Redesigning a nanobody against a ribonuclease P protein

The target is the ribonuclease P protein component from an unclassified Elusimicrobiota bacterium.

Target sequence: MGLSRLNRLTKSDNFAKIKKSKRCRKFLSGGFVFYICPNGKSVSRMSVVCSSKLGDACKRNRLKRLVHEIFRLNHTRFLQNADIIVIPQKEVIPSVNYRYVEKYFLEAFQKAGVIRMEPQMNADGHR

Starting nanobody, numbered sequentially along the chain: QVQLVESGGGSAQPGGSLRLSCAVSGSISEIFYLGWFRQAPGKQRELVARIFSYGGRKNYADSVKGRFTISRDNGWNTVYLQSNSLKPEDSAVYYCNVKAWTDGSPELPDYWGQGTQVTVSS

The two are predicted to dock like this:
Amino acid sequence: MGLSRLNRLTKSDNFAKIKKSKRCRKFLSGGFVFYICPNGKSVSRMSVVCSSKLGDACKRNRLKRLVHEIFRLNHTRFLQNADIIVIPQKEVIPSVNYRYVEKYFLEAFQKAGVIRMEPQMNADGHR
Amino acid sequence: QVQLVESGGGSAQPGGSLRLSCAVSGSISEIFYLGWFRQAPGKQRELVARIFSYGGRKNYADSVKGRFTISRDNGWNTVYLQSNSLKPEDSAVYYCNVKAWTDGSPELPDYWGQGTQVTVSS
Repeated sequence: MGLSRLNRLTKSDNFAKIKKSKRCRKFLSGGFVFYICPNGKSVSRMSVVCSSKLGDACKRNRLKRLVHEIFRLNHTRFLQNADIIVIPQKEVIPSVNYRYVEKYFLEAFQKAGVIRMEPQMNADGHR
Repeated sequence: QVQLVESGGGSAQPGGSLRLSCAVSGSISEIFYLGWFRQAPGKQRELVARIFSYGGRKNYADSVKGRFTISRDNGWNTVYLQSNSLKPEDSAVYYCNVKAWTDGSPELPDYWGQGTQVTVSS
């Protein structure tokens, strides 16, 4: 199941204006640059800005799918709706898997205050 | 302002060793990686080694794998390159590099040192 049209930021949205809004928070997490900007709307929206320099289309599309899945699974937990712009750095591509993306996206969401900080269940070998 | 200062370059004989150091200073809020690139005359700058702040990952160029070791101090203020079993083809200017977010404004820029010459006698 892909990301709903209502949850997509598109080319027609003014990314520069969104990034400059006064409530917008900027984060670096795991080689992803995030802009997380409360939007005052009834839904949260997201875009992944992938340069062709990130690798071939297969690798870019796999990354987009993982990012969309993490957003889809978590955006209903948001304490306030936000526009989210994610800019992956090319050097992260060899490290990409579901757990990597999940870890650093949740970290960014927590730092931005759009989801609750949860007590850490230790991941040092526990399921 | 980010400053990168290399040291430890110089001359070596084939099979010898050099240890390069790079002091990293300035307003850095978060580092993505620290590393070393090199450029020989008439060639493009190429990755030698880098160490990522996340996931414990390191990258080495195939040409130096097994011979060079990258490391850093606990505070991410210094990156080292232990260069063993040196060959004439390792002769180049070696550049320290950091990819980092300084104040949250730019995307995630690379910063470069001035370079240090490594010369391995033929």

Every structure and every shift in binding described here is a computed prediction, and none is confirmed by measurement.

1. What happens when the nanobody takes E30M in CDR1 and L108S in CDR3? Both original residues rest against target L28, and L108 also meets target Q89. Result: The pair is predicted to impair binding severely, so the starting design remains the running best. No reliable pose emerges. Losing a charge or shrinking a hydrophobic side chain could each matter, and this trial cannot separate them.

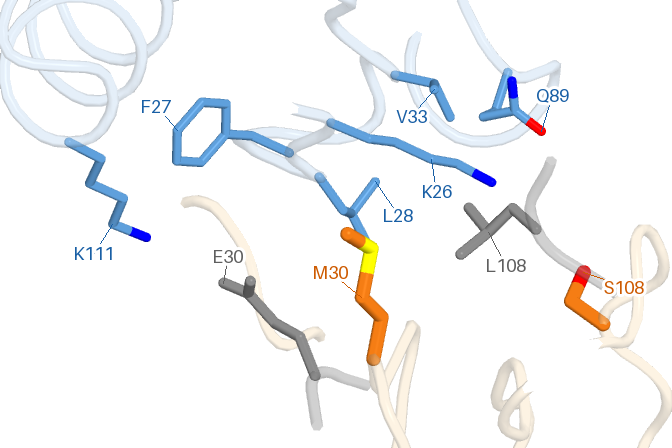
E30M and L108S near target K26, F27, L28, V33, Q89 and K111, with old side chains in gray, new ones in orange and target residues in blue. Only one of the repeated predictions is pictured each time, with dashes for its possible hydrogen bonds; the text counts only contacts that most of the models share.

2. How does Y54I in CDR2 fare? The nanobody's tyrosine lies against target S29, G30 and Y104. Result: The modelled interaction gets much weaker, and the change is dropped. The variant cannot be placed with confidence. A branched isoleucine probably makes a poor substitute for a flat ring lying across a glycine loop and a helix tyrosine.

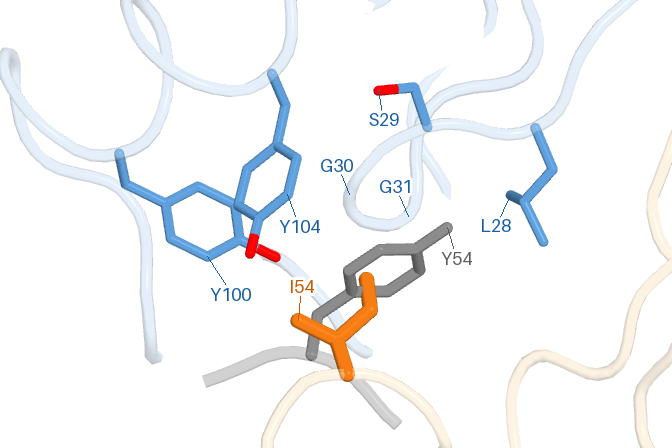
Y54I with target L28, S29, G30, G31, Y100 and Y104.

3. What does G55N do in CDR2? The nanobody's glycine only grazes target Y104. Result: This change is predicted to be beneficial and enters the running best. The asparagine is just as peripheral, but its neighbour Y54 gains a hydrogen bond to target Y100, while nanobody R57 eases away from target S95. The benefit may be indirect, with a less flexible loop positioning Y54 better.

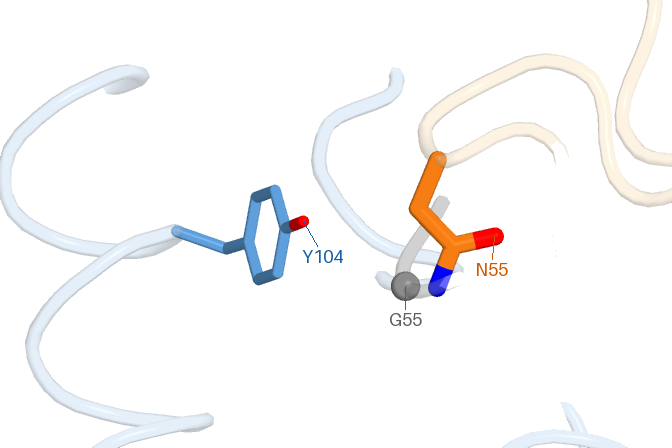
G55N beside target Y104.

4. What comes of combining F32R in CDR1 with R57W in CDR2? Nanobody F32 sits against target G31, Q89, E91 and V92, whereas R57 only brushes target S95. Result: Together they are predicted to be strongly deleterious and are discarded. There is no dependable pose to inspect. Losing the well-connected phenylalanine is a plausible cause, though the bulky new tryptophan could also interfere.

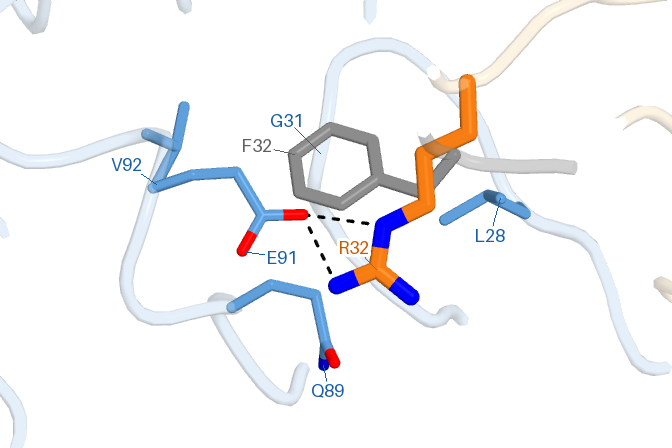
F32R among target L28, G31, Q89, E91 and V92.

5. What about Y54H with L108T? Nanobody Y54 now contacts target G30, Y100 and Y104, including the hydrogen bond to Y100, and L108 leans on target L28, V33 and Q89. Result: The modelled interaction weakens sharply, leaving the running best as it is. No convincing complex forms in the prediction. Both replacements are smaller and more polar, so either may leave hydrophobic surface uncovered.

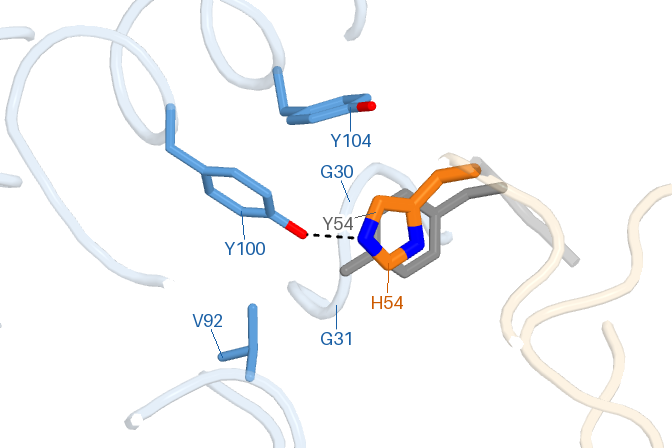
Y54H with target G30, G31, V92, Y100 and Y104.

6. What is the effect of W101L in CDR3? In the running best, this tryptophan presses against the target strand residues K26 and V33. Result: Leucine is predicted to improve binding, and it is carried forward. It contacts target K26 and F27, while nanobody E30 gains a hydrogen bond to the backbone of target L28 and a salt bridge to target K111. Removing some bulk may let CDR1 settle closer to the strand.

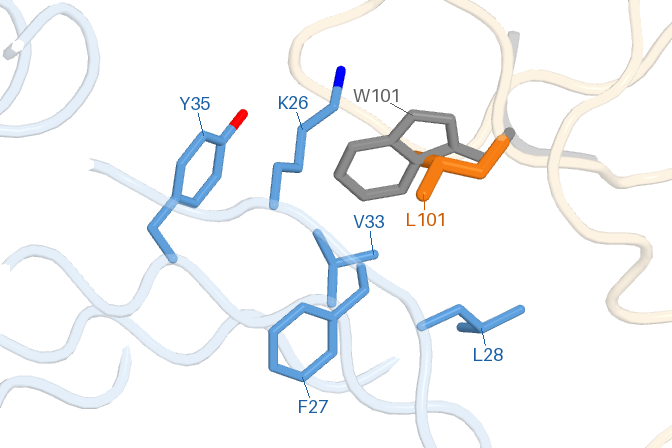
W101L against target K26, F27, L28, V33 and Y35.

7. Does S105M in CDR3 make a difference? The nanobody's serine uses its backbone to hydrogen-bond with target K26. Result: The change is predicted to be neutral and is not adopted. Methionine makes the same bond, which probably explains why the side chain matters little here.

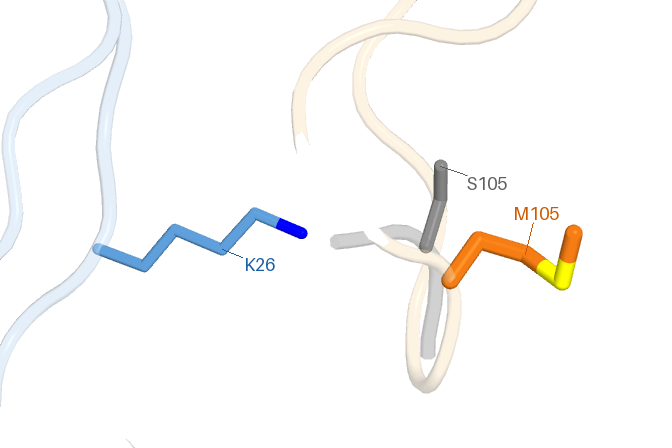
S105M beside target K26.

8. How does CDR3 respond to L101P plus G104T? Nanobody L101 rests on target K26 and F27, and G104 skims K26. Result: A large loss of binding is predicted, so neither change stays. The proline only grazes target L28, the threonine finds no lasting partner, and nanobody F32 loses its contact with target L28. Both changes restrict the backbone, and either could distort the loop.

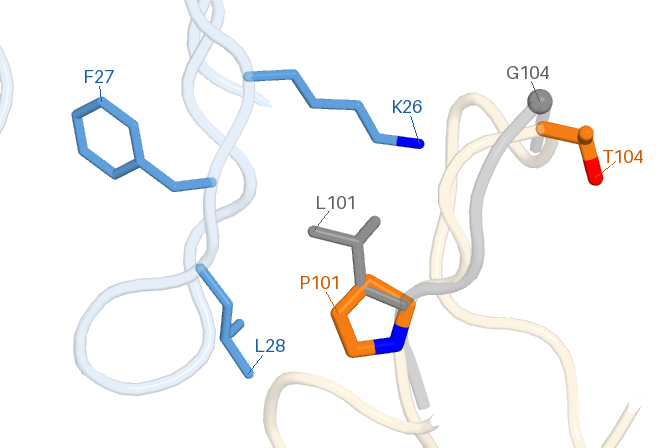
L101P and G104T near target K26, F27 and L28.

9. What happens with Y54W? The nanobody's tyrosine lies against target G30, V92, Y100 and Y104 and hydrogen-bonds to Y100. Result: The modelled interaction gets weaker, and tyrosine stays. Tryptophan still covers target G30, Y100 and Y104, but misses V92 and the hydrogen bond. Nanobody F32 also leaves target V92, and nanobody K99 loses its salt bridge to target E91. The site seems to suit tyrosine's particular size and hydroxyl group, beyond simply accepting an aromatic ring.

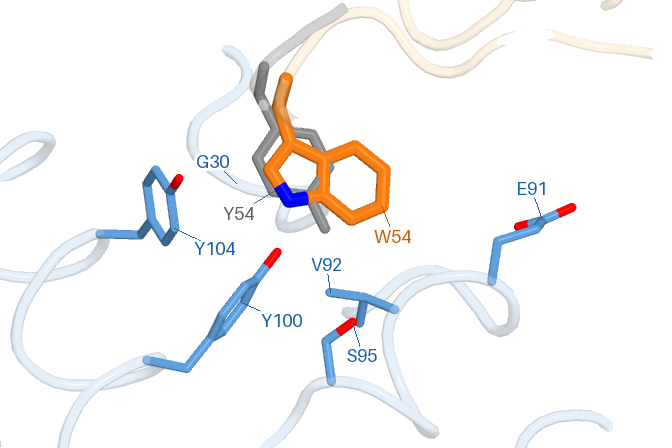
Y54W with target G30, E91, V92, S95, Y100 and Y104.

10. Where does F52L in CDR2 lead? The nanobody's phenylalanine sits against E91, on a target helix. Result: This change is predicted to impair binding and is set aside. Leucine makes no persistent contact, and two other links disappear: nanobody F32 with target L28, and the salt bridge from nanobody K99 to target E91. The ring may help hold that glutamate in place for its partner.

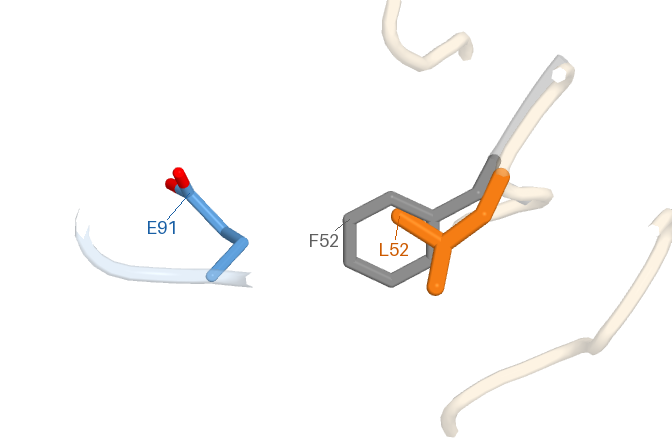
F52L beside target E91.

11. What do D103E and P109E do together in CDR3? Neither original residue has a stable contact with the target. Result: The modelled interaction gets stronger, and both changes join the running best. Nanobody E103 just reaches target K26, while E109 has no steady partner. Elsewhere, nanobody E30 now rests on target F27, and the backbone of nanobody T102 hydrogen-bonds to target K26. A shift in loop shape or extra negative charge facing a basic target may help, but neither change can be credited alone.

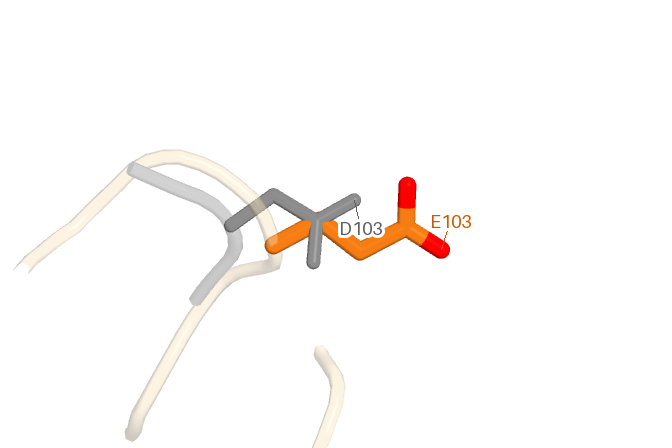
D103E, with no target residue near enough to draw.

12. Does K58I in CDR2 matter? This nanobody lysine makes no lasting contact with the target. Result: Predicted binding is about the same, so lysine is retained. Isoleucine also stays out of contact, as fits a position outside the interface.

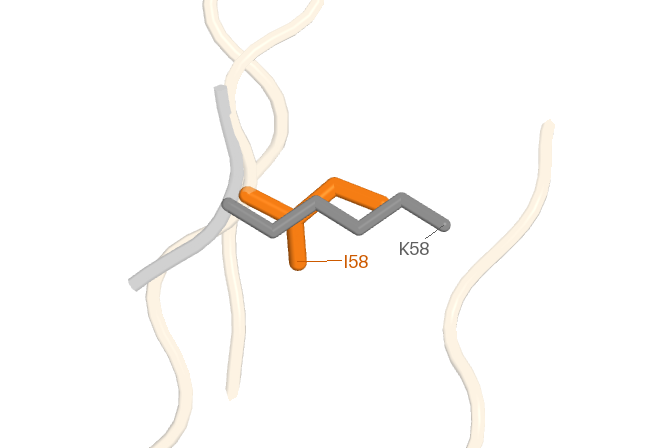
K58I, with no target residue close enough to show.

13. What follows from E30L in CDR1? The nanobody's glutamate lies on target F27 and L28, hydrogen-bonds to the L28 backbone and pairs with target K111. Result: The change is predicted to be highly deleterious and is rejected. Leucine keeps only the contact with target L28. Nanobody Y54 also comes away from target Y100 and Y104, and nanobody L101 from target F27. The carboxylate's polar bonds appear to anchor the wider interface, a job that neither leucine nor the earlier methionine can do.

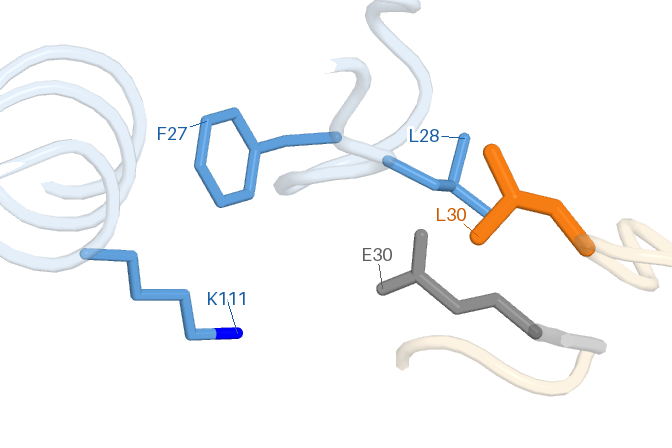
E30L with target F27, L28 and K111.

14. How does R57V play out in CDR2? The nanobody's arginine has only a glancing contact with target S95. Result: The modelled interaction is essentially unchanged, and the running best stands. Valine has no steady contact, so the arginine seems dispensable by this stage. That makes F32R the likelier culprit in trial 4, although tryptophan at position 57 is never tested alone.

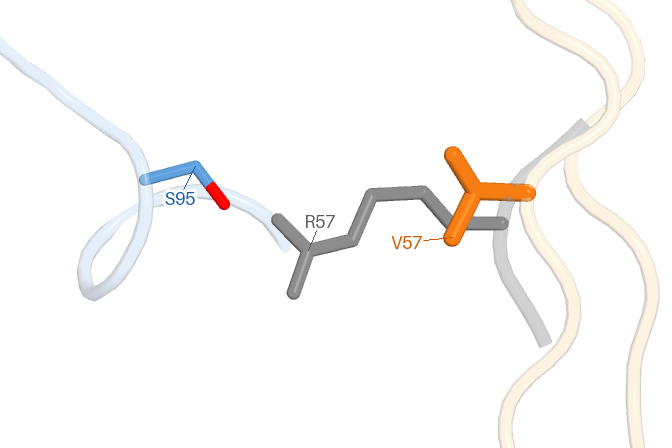
R57V near target S95.

15. What if CDR3 takes L101V and E103Y? Nanobody L101 rests on target F27, and E103 lightly touches target K26. Result: The pair is predicted to impair binding greatly and is not kept. Valine merely grazes target K26, and tyrosine finds no stable partner. The backbone of nanobody P106 gains a hydrogen bond to target K26, but nanobody E30 loses target F27 and K111, and nanobody Y54 loses target V92. Valine, like proline, may be too short to reach F27, though removing the charge at position 103 could also contribute.

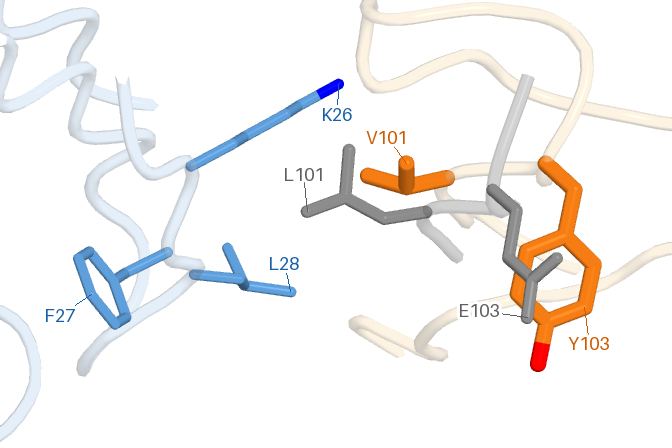
L101V and E103Y near target K26, F27 and L28.

16. What is the effect of R50I in CDR2 alongside K99R in CDR3? Nanobody R50 is now only marginally in touch with target E91, while K99 forms a salt bridge with it. Result: Modelled binding becomes far weaker, and both changes are dropped. Isoleucine has no steady contact, and the new arginine just brushes target Q89. Target E91 is probably left without a charged partner, but the two changes' shares of the loss are unknown.

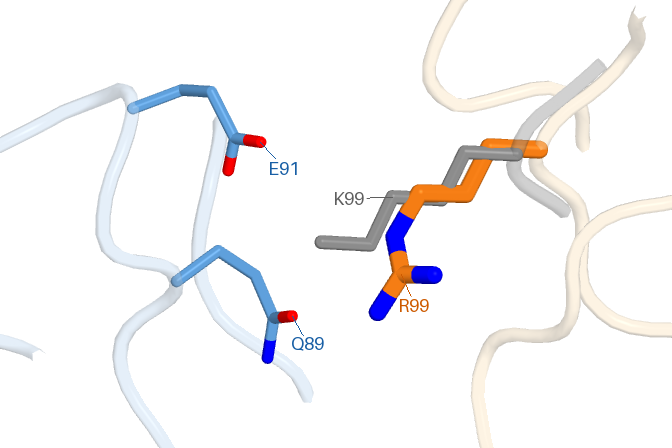
K99R with target Q89 and E91.

17. How does the nanobody fare with F32L and Y54G? Its F32 contacts target L28, G31, Q89, E91 and V92, and its Y54 covers target G30, V92, Y100 and Y104, with a hydrogen bond to Y100. Result: The combination is predicted to be strongly deleterious, and the running best holds. No trustworthy pose is found. Removing both rings probably strips away much of the interface's shape complementarity, though their separate effects cannot be read here.

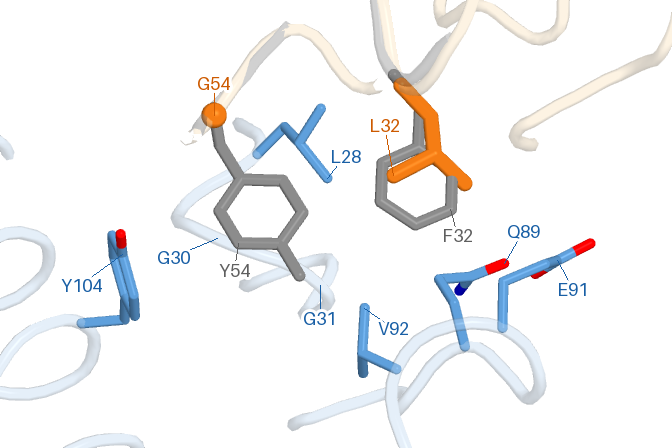
F32L and Y54G laid onto the earlier design's pose, with target L28, G30, G31, Q89, E91, V92 and Y104.

The best design overall comes from trial 11 and carries G55N, W101L, D103E and P109E. It is predicted to bind far better than the starting nanobody, with moderate confidence in the modelled interface.

Final sequence: QVQLVESGGGSAQPGGSLRLSCAVSGSISEIFYLGWFRQAPGKQRELVARIFSYNGRKNYADSVKGRFTISRDNGWNTVYLQSNSLKPEDSAVYYCNVKALTEGSPELEDYWGQGTQVTVSS

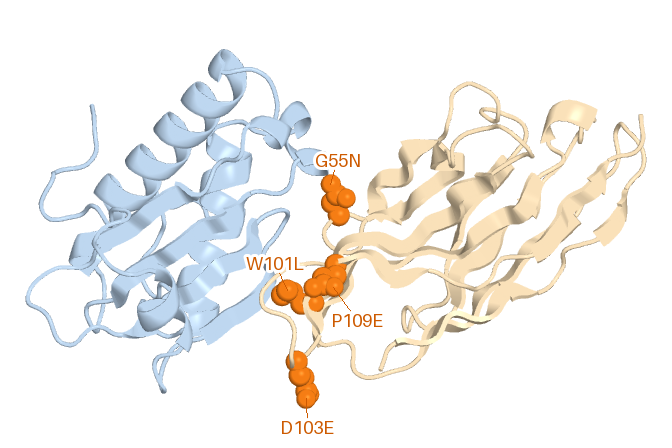
The whole final complex, with the target in pale blue, the nanobody in pale orange and side chains that differ from the start as orange spheres.

What does this target want from a binder? Along the target's K26 to L28 strand, the predictions favor glutamate at nanobody position 30, bonding to the L28 backbone and to target K111, and a medium-sized leucine at 101 against target F27. Nanobody L108 covers target L28, V33 and Q89, though its replacements are only tested in pairs. CDR3 adds backbone hydrogen bonds, from T102 and S105 to target K26 and from P106 to target Y35.

Across the target's glycine loop and helices, the predictions favor aromatic rings. Nanobody position 54 does best with tyrosine, which hydrogen-bonds to target Y100. Nanobody F32, Y33 and F52 surround target E91, and K99 supplies its salt bridge. The evidence is direct for Y54 and F52, comes from paired changes for F32 and K99, and rests on contacts alone for Y33.

At the margins, the predictions favor asparagine at nanobody position 55 and the glutamate pair at 103 and 109, while 57, 58 and 105 each tolerate the single change tried. They argue against a hydrophobic residue at 30, replacing the rings at 32, 52 and 54, a very bulky or short side chain at 101, and leaving target E91 without a positive partner.